User: A conserved serine carries the phosphopantetheine arm of bacterial acyl carrier protein, and the surface around that serine is the site for this antibody Fv.

Target: MSDIASRVKAIIVDKLGVSESEVTSEASFTNDLGADSLDTVELIMEFEKEFDIQIPDDQAENIATVDQAVKYIESSKA

Starting design: VH: QVQLVQSGAEVKKPGESVKVSCKASGYTINIYSLHWVRQAPGQGLEWMGWILAYYRLKQYNEKFKGRVTITADKSTSTAYMELSSLRSEDTAVYYCARRSFRLDYWGQGTTVTVSS VL: DIQMTQSPSSLSASVGDRVTITCKASQNVNNRVAWYQQKPGKAPKLLISSPTYLQSGVPSRFSGSGSGTDFTLTISSLQPEDFATYFCQQRKTYPYTFGQGTKVEIK

A model of the two together, with the target as the first chain:
């Protein structure tokens, strides 16, 4: 698991209050992890803060799974 | 430390409006959603709505059908809840609460009494 | 609206007792349930979210379980400071709704 993936997972576990085993690469924030629309907005803000990046609203709309978040952040750091 | 301090008790007549303030300290008010929850005497809790001012987002409980307005002023670090066309059943304690994924900090409550 | 029904409405218990409070949702709310403690004249205090995640600073004698429609708050060994009213809340579907409360009184 990459450093980015580990840090994304840690945020999700802490903020959504889910177990580490529930946070799979394919997990959907809303369908699998119980996030509502406010949770997803807050998660994007947490990712921006943790990784010191900006996620434009139109890109944030495409981030619905753990893997999509990790891939976006990885591409932003490259 | 995070604190939410609300305005004092209000006594109102039916048909009037009330505006309750919630002053935040220890954090930046506009980047966390702020919720309003009320509790009628001897009753449970009722969610009224939230504001996330950074994104200019709001959500209201449809029960109040446009009678409730929630606002925030970053410059004074204060949020407001205004409830119009008051009825006796609006008598309650009104709480503000900060959300960071969870309602982790609550104001002390503001008692609003609606009587003729 | 999703109704959250708590059982029992009230109970009397002694210090050291194991206390169990249940909350039933009228529809599936997944894991989007939280538990709050409220003492007279005070604001609610968050204890548990999602529905097993213990809030920082909350004693480990509190635990939550459940998913879907049936949720439980357990206090393994009741302490004097635990006499209060407890509420569950669902946060899956607007409007967010609370259970009617369970009052825990000293015997």
């Amino acid at each position: 698991m990459s450093d980015i993936a580990s840090r994304v997972k840690a945020i999700i576990v802490d903020k959504l209050g889910v177990s580490e085993s529930e946070v799979t690469s394919e997990a959907s924030f809303t369908n699998d992890l119980g996030a509502d629309s406010l949770d997803t907005v807050e998660l994007i803000m947490e990712f921006e803060k943790e990784f010191d990046i900006q996620i434009p609203d139109d890109q944030a709309e495409n981030i619905a799974t753990v893997d999509q978040a990790v891939k976006y952040i990885e591409s932003s750091k490259a | 430390q995070v604190q939410l301090v609300q305005s004092g008790a209000e006594v109102k007549k039916p048909g009037e409006s009330v505006k309750v303030s919630c002053k935040a300290s220890g954090y930046t008010i506009n980047i966390y959603s702020l919720h309003w929850v009320r509790q009628a005497p001897g009753q449970g809790l009722e969610w009224m709505g939230w504001i996330l001012a950074y994104y200019r987002l709001k959500q209201y409980n449809e029960k109040f059908k446009g009678r409730v307005t929630i606002t925030a002023d970053k410059s004074t670090s204060t949020a407001y809840m205004e409830l119009s066309s008051l009825r006796s059943e609006d008598t309650a304690v009104y709480y503000c609460a900060r959300r960071s994924f969870r309602l982790d900090y609550w104001g002390q409550g503001t008692t609003v009494t609606v009587s003729s | 609206d999703i109704q959250m029904t708590q059982s029992p409405s009230s109970l009397s218990a002694s210090v050291g007792d194991r206390v169990t409070i249940t909350c039933k949702a009228s529809q599936n709310v997944n894991n989007r349930v939280a538990w709050y403690q409220q003492k007279p004249g005070k604001a609610p205090k968050l204890l548990i979210s999602s529905p097993t995640y213990l809030q920082s600073g909350v004693p480990s004698r509190f635990s939550g379980s459940g998913s879907g429609t049936d949720f439980t708050l357990t206090i393994s060994s009741l302490q004097p400071e635990d006499f209060a009213t407890y509420f569950c809340q669902q946060r899956k579907t607007y409007p967010y709704t609370f259970g009617q409360g369970t009052k825990v009184e000293i015997k």

How do they meet?

Model: The structures and binding effects described here are all predicted rather than measured. Numbering is sequential along each chain; H: and L: mark the antibody's heavy and light chains, and target residues have no prefix.

The site around S37 is mostly helical and acidic. CDR-H3 faces D39 and E42, CDR-H2 covers the hydrophobic L38, V41 and M45, and the light chain meets the loops around G17 and G34.

User: Round 1 is H:W50->V/H:F101->Y/L:R32->H. What happens?

Model: H:W50 rests on L38. H:F101 nestles among K15, L16, D39, E42, L43 and E46, its backbone hydrogen-bonding to E42. L:R32 bonds to the G34 backbone and forms a salt bridge with D39. Predicted binding is far weaker. No reliable pose emerges, so the contacts cannot say which mutation is responsible.

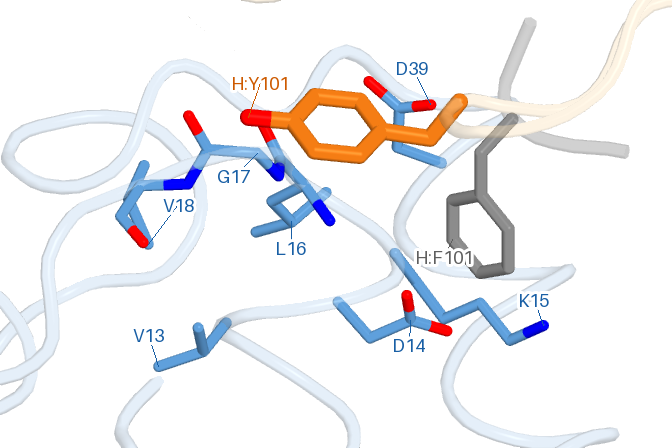
H:F101->Y laid onto the earlier pose near K15, L16 and D39, with the old side chain gray, the new one orange and target residues blue. In every panel, a dashed line is a polar contact in that particular model; some don't hold up in repeat predictions, and the text doesn't count them.

User: What about L:K92->R in round 2?

Model: This CDR-L3 lysine has no lasting contact with the target. The mutation is predicted to be neutral. Arginine reaches the A35 backbone with a hydrogen bond, apparently too little to matter, and the starting design stays.

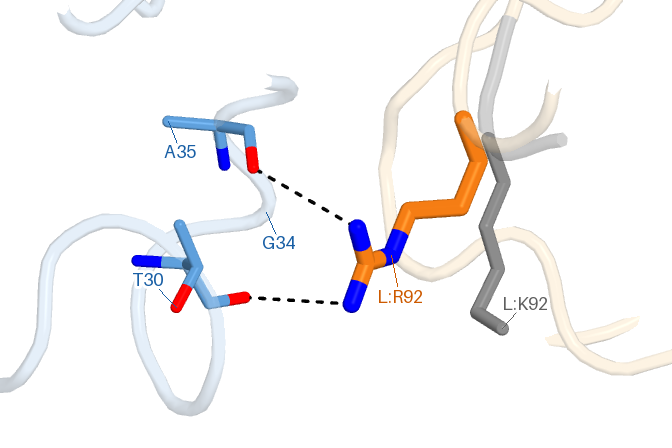
L:K92->R beside T30, G34 and A35.

User: And round 3, H:L52->T/H:F101->L?

Model: H:L52 in CDR-H2 grazes L38 and V41, while H:F101 occupies the pocket by L16 and L43. The pair is predicted to destabilize the complex greatly. There is no dependable pose to inspect, though losing the aromatic ring is a plausible cause.

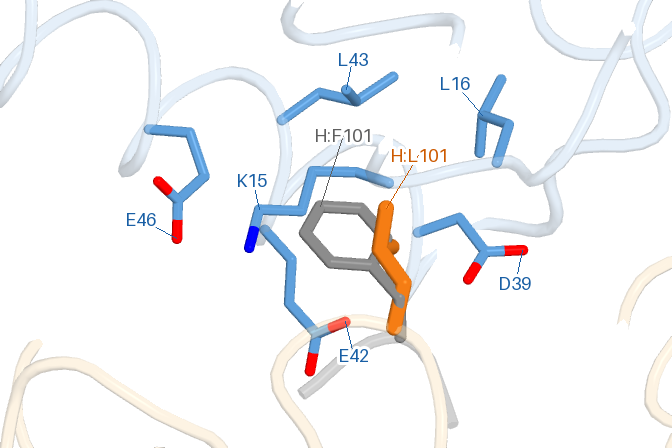
H:F101->L with L16, E42 and L43.

User: Round 4 puts an acid in CDR-H1, H:I31->E. Does it matter?

Model: The isoleucine only brushes M45. Expected affinity is about the same. Glutamate skims M45 and K49 without a salt bridge, and CDR-H2 gains some packing on V41 and M45. The position seems peripheral.

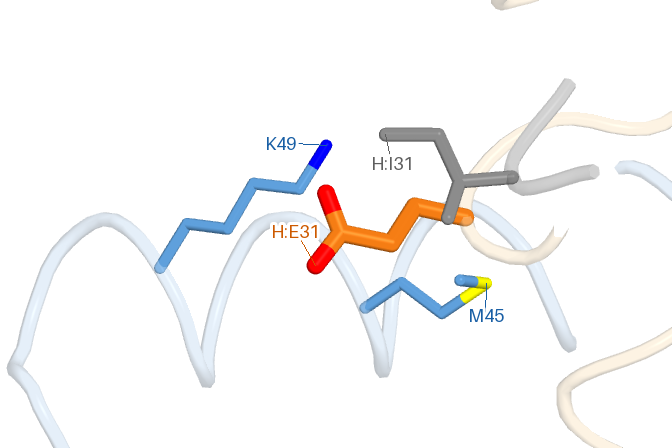
H:I31->E near M45 and K49.

User: What does H:L52->F do in round 5?

Model: The leucine hardly reaches L38 and V41. The modelled interaction is essentially unchanged. Phenylalanine settles against both and against M45, so added contact does not guarantee a gain.

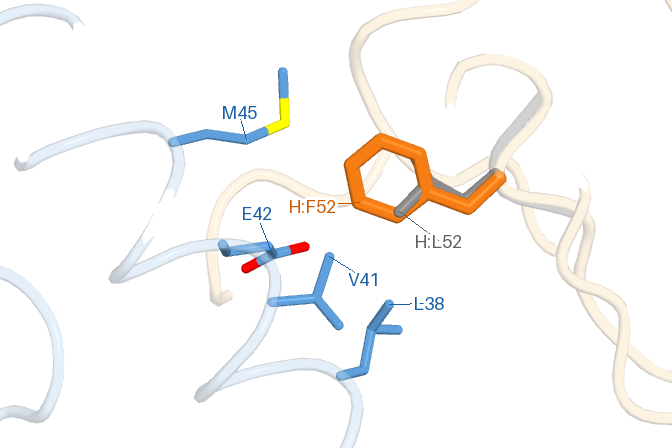
H:L52->F with L38, V41 and M45.

User: How does round 6, H:L52->V/H:Y55->W, fare?

Model: Near the loosely engaged H:L52, H:Y55 lies against V41 and M45. Predicted binding is weaker. Valine just grazes L38, while tryptophan extends onto I44, D57 and A60. Elsewhere, H:R102 comes close to K15, and repulsion between them may outweigh the wider packing.

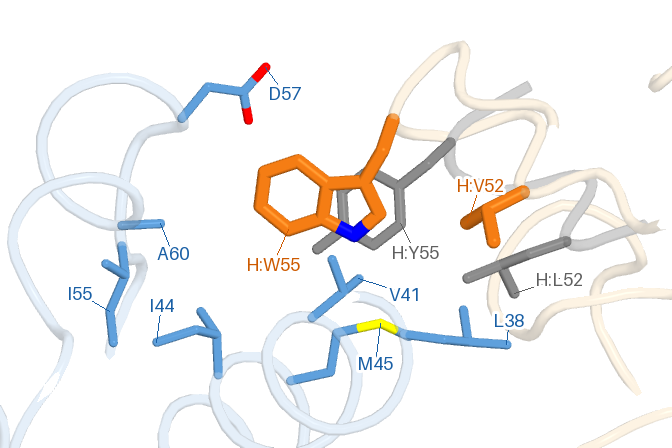
H:L52->V/H:Y55->W with L38, V41, M45 and D57.

User: Round 7 is H:R99->K. What follows?

Model: This CDR-H3 arginine forms salt bridges with D36, D39 and E42 and leans on L38. The mutation is expected to enhance affinity, giving the best design so far. Lysine keeps those contacts, while L:Y94 gains packing and a hydrogen bond at D36 and L:Y53 loses its bond to D14. The smaller cation may let the chains settle more favorably.

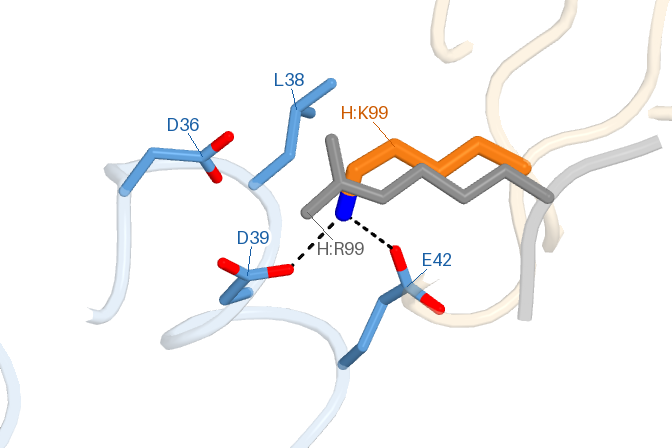
H:R99->K among D36, L38, D39 and E42.

User: Building on that, what of H:S100->L/H:R102->K/L:Y94->L in round 8?

Model: H:S100 lightly touches E42, H:R102 bonds to the D14 backbone, and L:Y94 holds D36. The combination is predicted to be highly deleterious. Lost hydrogen bonds could contribute, but no trustworthy pose is available to show it.

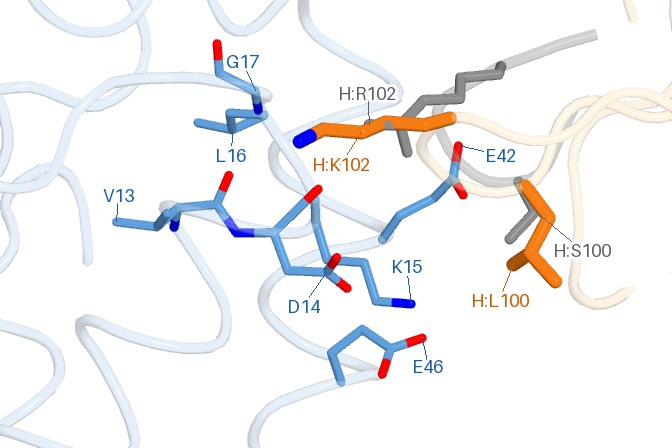
H:S100->L/H:R102->K laid onto the earlier pose near D14, K15 and E42.

User: And L:N30->F/L:Y53->R in round 9?

Model: L:N30 in CDR-L1 makes no steady contact, and L:Y53 in CDR-L2 now only brushes D14. The modelled interaction gets stronger, and both mutations are kept. Phenylalanine covers the target's N31, D32 and G34, while arginine bonds to the V13 backbone and rests on G17. L:N31 gains a bond to the L16 backbone and L:K92 meets G34, although H:K99 loses its bridge to D36. A broader light-chain grip probably explains the gain, but neither mutation can be credited alone.

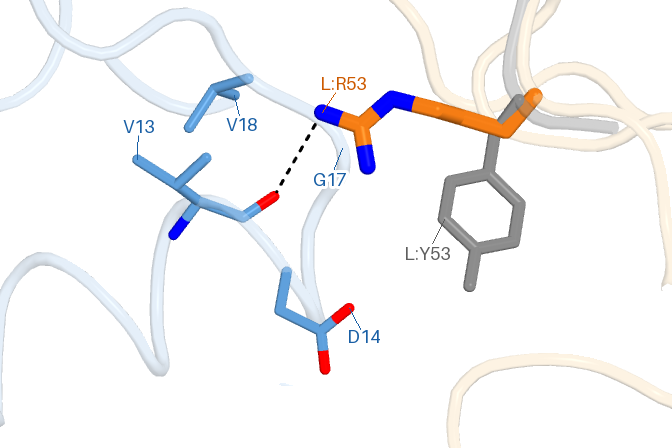
L:Y53->R beside V13, D14 and G17.

User: Round 10 combines H:I31->L/L:R32->S/L:S50->H. What is the result?

Model: H:I31 grazes M45, L:R32 bridges to D39 and contacts L16 and G34, and L:S50 sits on G17. The set is expected to reduce affinity. Leucine packs against M45, and serine and histidine bond to the backbones of G34 and K15 respectively. These contacts may not repay the lost salt bridge.

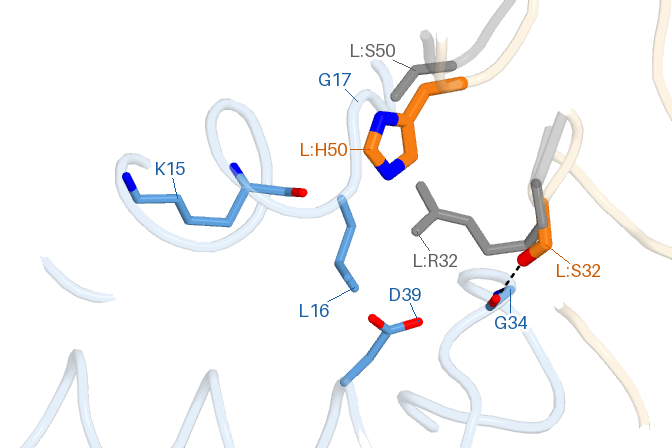
L:R32->S/L:S50->H with K15, G17, G34 and D39.

User: What does H:F101->Y do alone, in round 11?

Model: The phenylalanine still lies between K15 and L16 on one side and the helix from D39 to E46 on the other. The modelled interaction gets much weaker. Tyrosine retains only K15, and H:R102 loses its bond to the D14 backbone. The pocket seems closely fitted to phenylalanine, with no place for an added hydroxyl.

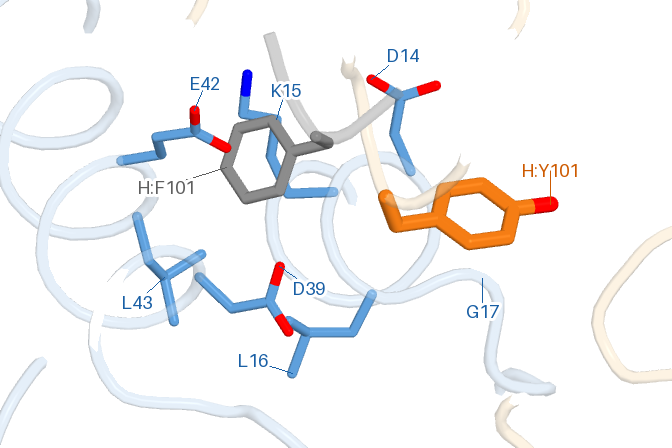
H:F101->Y with K15, L16, D39 and L43.

User: How about round 12, H:Y55->K/H:S100->L/L:K92->R?

Model: H:Y55 covers V41 and M45, and H:S100 skims E42. L:K92 now touches G34 and bonds to the backbones of T30 and A35. Predicted binding hardly moves, so nothing is kept. H:K55 trades V41 for a salt bridge with D57, H:L100 presses on E42, and L:R92 adds a bond to the G34 backbone. Gains and costs may cancel.

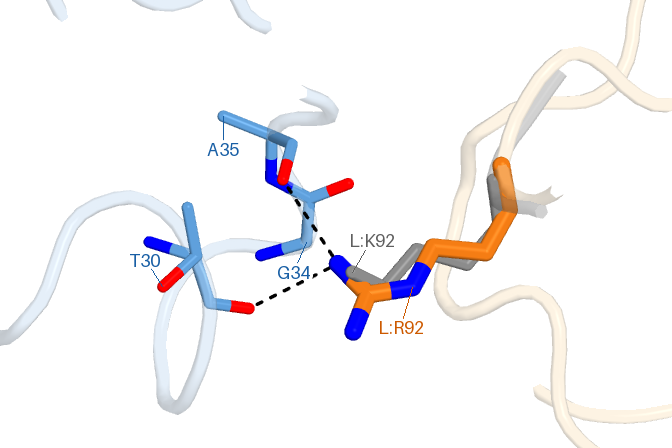
L:K92->R next to T30, G34 and A35.

User: Round 13 is H:F101->W/L:Y94->P. What is predicted?

Model: H:F101 fills its pocket, and L:Y94 hydrogen-bonds to D36. A large drop in affinity is expected. Tryptophan keeps most of the packing but loses E46 and the backbone bond to E42, while proline gives up the bond to D36. An oversized ring, an altered CDR-L3 or both could be responsible.

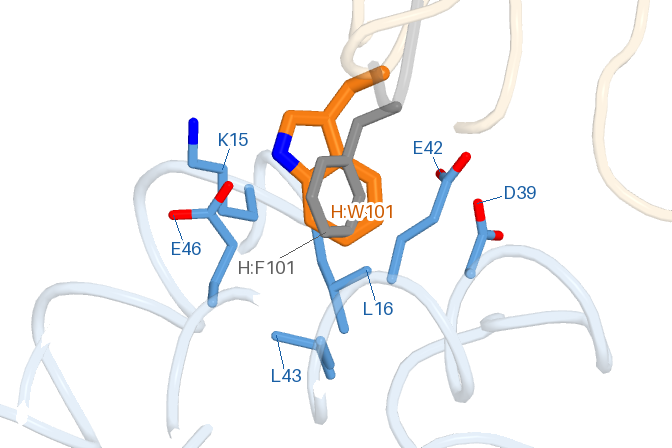
H:F101->W among L16, E42, L43 and E46.

User: And round 14, H:Y55->R/H:F101->L/L:F30->L?

Model: These rings all pack against the target: H:Y55 at V41 and M45, H:F101 in the pocket, and L:F30 at N31, D32 and G34. Replacing them is predicted to destabilize the complex severely. H:L101 sits out by D14 and K15, H:R55 and L:L30 make only glancing contacts, and L:N31 loses its bonds to the target backbone. The whole pose appears to slip, perhaps because the pocket is vacated.

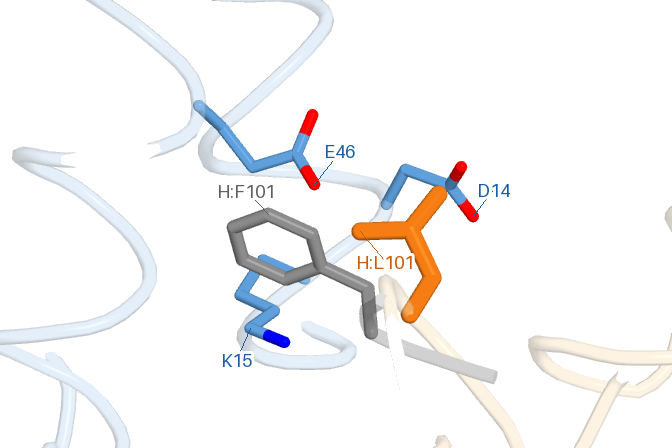
H:F101->L near D14, K15 and E46, with the old binder laid onto the new pose.

User: What comes of H:Y55->K/H:L103->I/L:K92->R in round 15?

Model: H:Y55 rests on V41 and M45, L:K92 meets T30, G34 and A35, and H:L103 in CDR-H3 has no stable target contact. The set is predicted to be beneficial and becomes the best design so far. H:K55 keeps M45 and pairs with D57, L:R92 adds the G34 backbone bond, and H:Y54 moves against M45. H:I103 stays clear of the target.

Round 12 makes these contacts too, so they do not explain the difference. Isoleucine may help shape the loop, or H:S100->L may mask a benefit in that round.

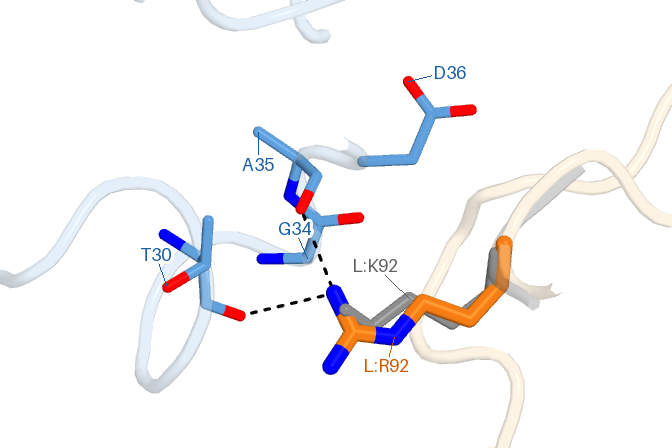
L:K92->R with T30, G34, A35 and D36.

User: Does H:Y54->K change anything in round 16?

Model: This CDR-H2 tyrosine leans on M45. Predicted binding stays about level, and the mutation is not kept. Lysine scarcely reaches M45, suggesting that the ring's packing contributes little.

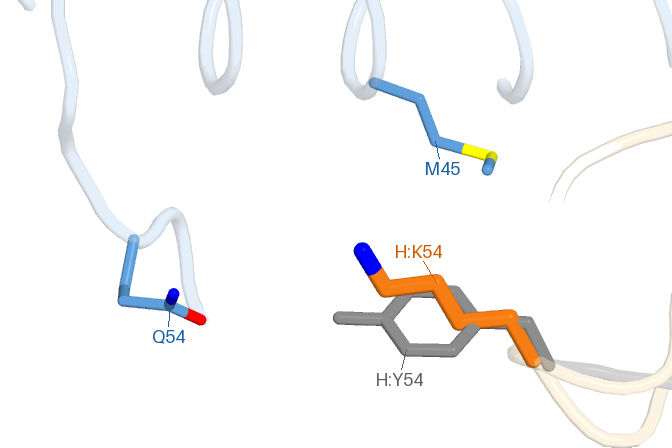
H:Y54->K near the target's M45 and Q54.

User: What about L:R92->F in round 17?

Model: The arginine lies on G34 and hydrogen-bonds to the backbones of T30, G34 and A35. Predicted binding is far weaker. Phenylalanine merely brushes G34 and D36, and L:F30 loses contact with the target's N31. This stretch probably needs a hydrogen-bond donor, which lysine and arginine supply and a phenyl ring cannot.

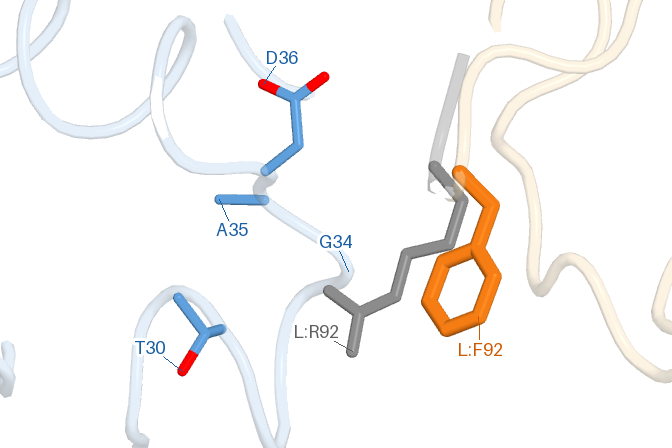
L:R92->F beside T30, G34, A35 and D36.

User: Which design is best overall?

Model: The round 15 design, which carries H:Y55->K/H:R99->K/H:L103->I/L:N30->F/L:Y53->R/L:K92->R. Its predicted binding is far stronger than the starting design's, and its interface is modelled with confidence.

Final design: VH: QVQLVQSGAEVKKPGESVKVSCKASGYTINIYSLHWVRQAPGQGLEWMGWILAYKRLKQYNEKFKGRVTITADKSTSTAYMELSSLRSEDTAVYYCARKSFRIDYWGQGTTVTVSS VL: DIQMTQSPSSLSASVGDRVTITCKASQNVFNRVAWYQQKPGKAPKLLISSPTRLQSGVPSRFSGSGSGTDFTLTISSLQPEDFATYFCQQRRTYPYTFGQGTKVEIK

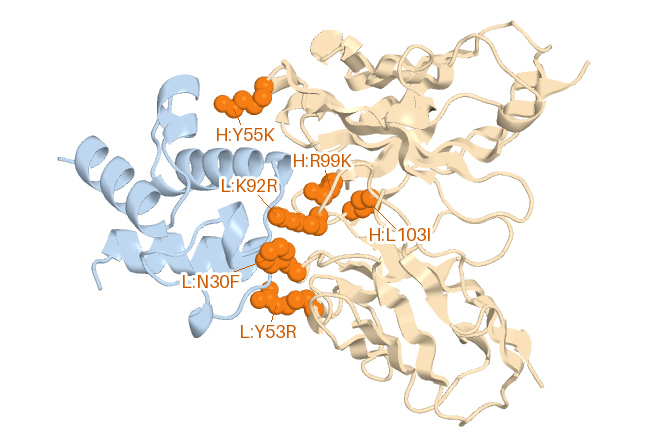
The whole final complex, with the target pale blue, the binder pale orange and side chains that differ from the start as orange spheres.

User: So what does this target want from a binder?

Model: The predictions favor phenylalanine at H:101, in the pocket by L16 and L43. Tyrosine there is costly by itself, and leucine and tryptophan also fare badly, though they appear only alongside other mutations.

Around that anchor, they favor positive side chains with definite partners: lysine at H:99 for D39 and E42, arginine at L:32 for D39, and arginine or lysine at L:92 for the backbone around G34. Phenylalanine at L:30, arginine at L:53, lysine at H:55 and isoleucine at H:103 are supported only in combination. H:W50 covers L38, while L:Y94 and L:Y96 offer hydrogen bonds to S37 and D36.

The predictions argue against changing the anchor ring, removing the donor at L:92 and, less certainly, giving up the L:R32 salt bridge. Larger rings facing V41 and M45 add contact without improving predicted binding.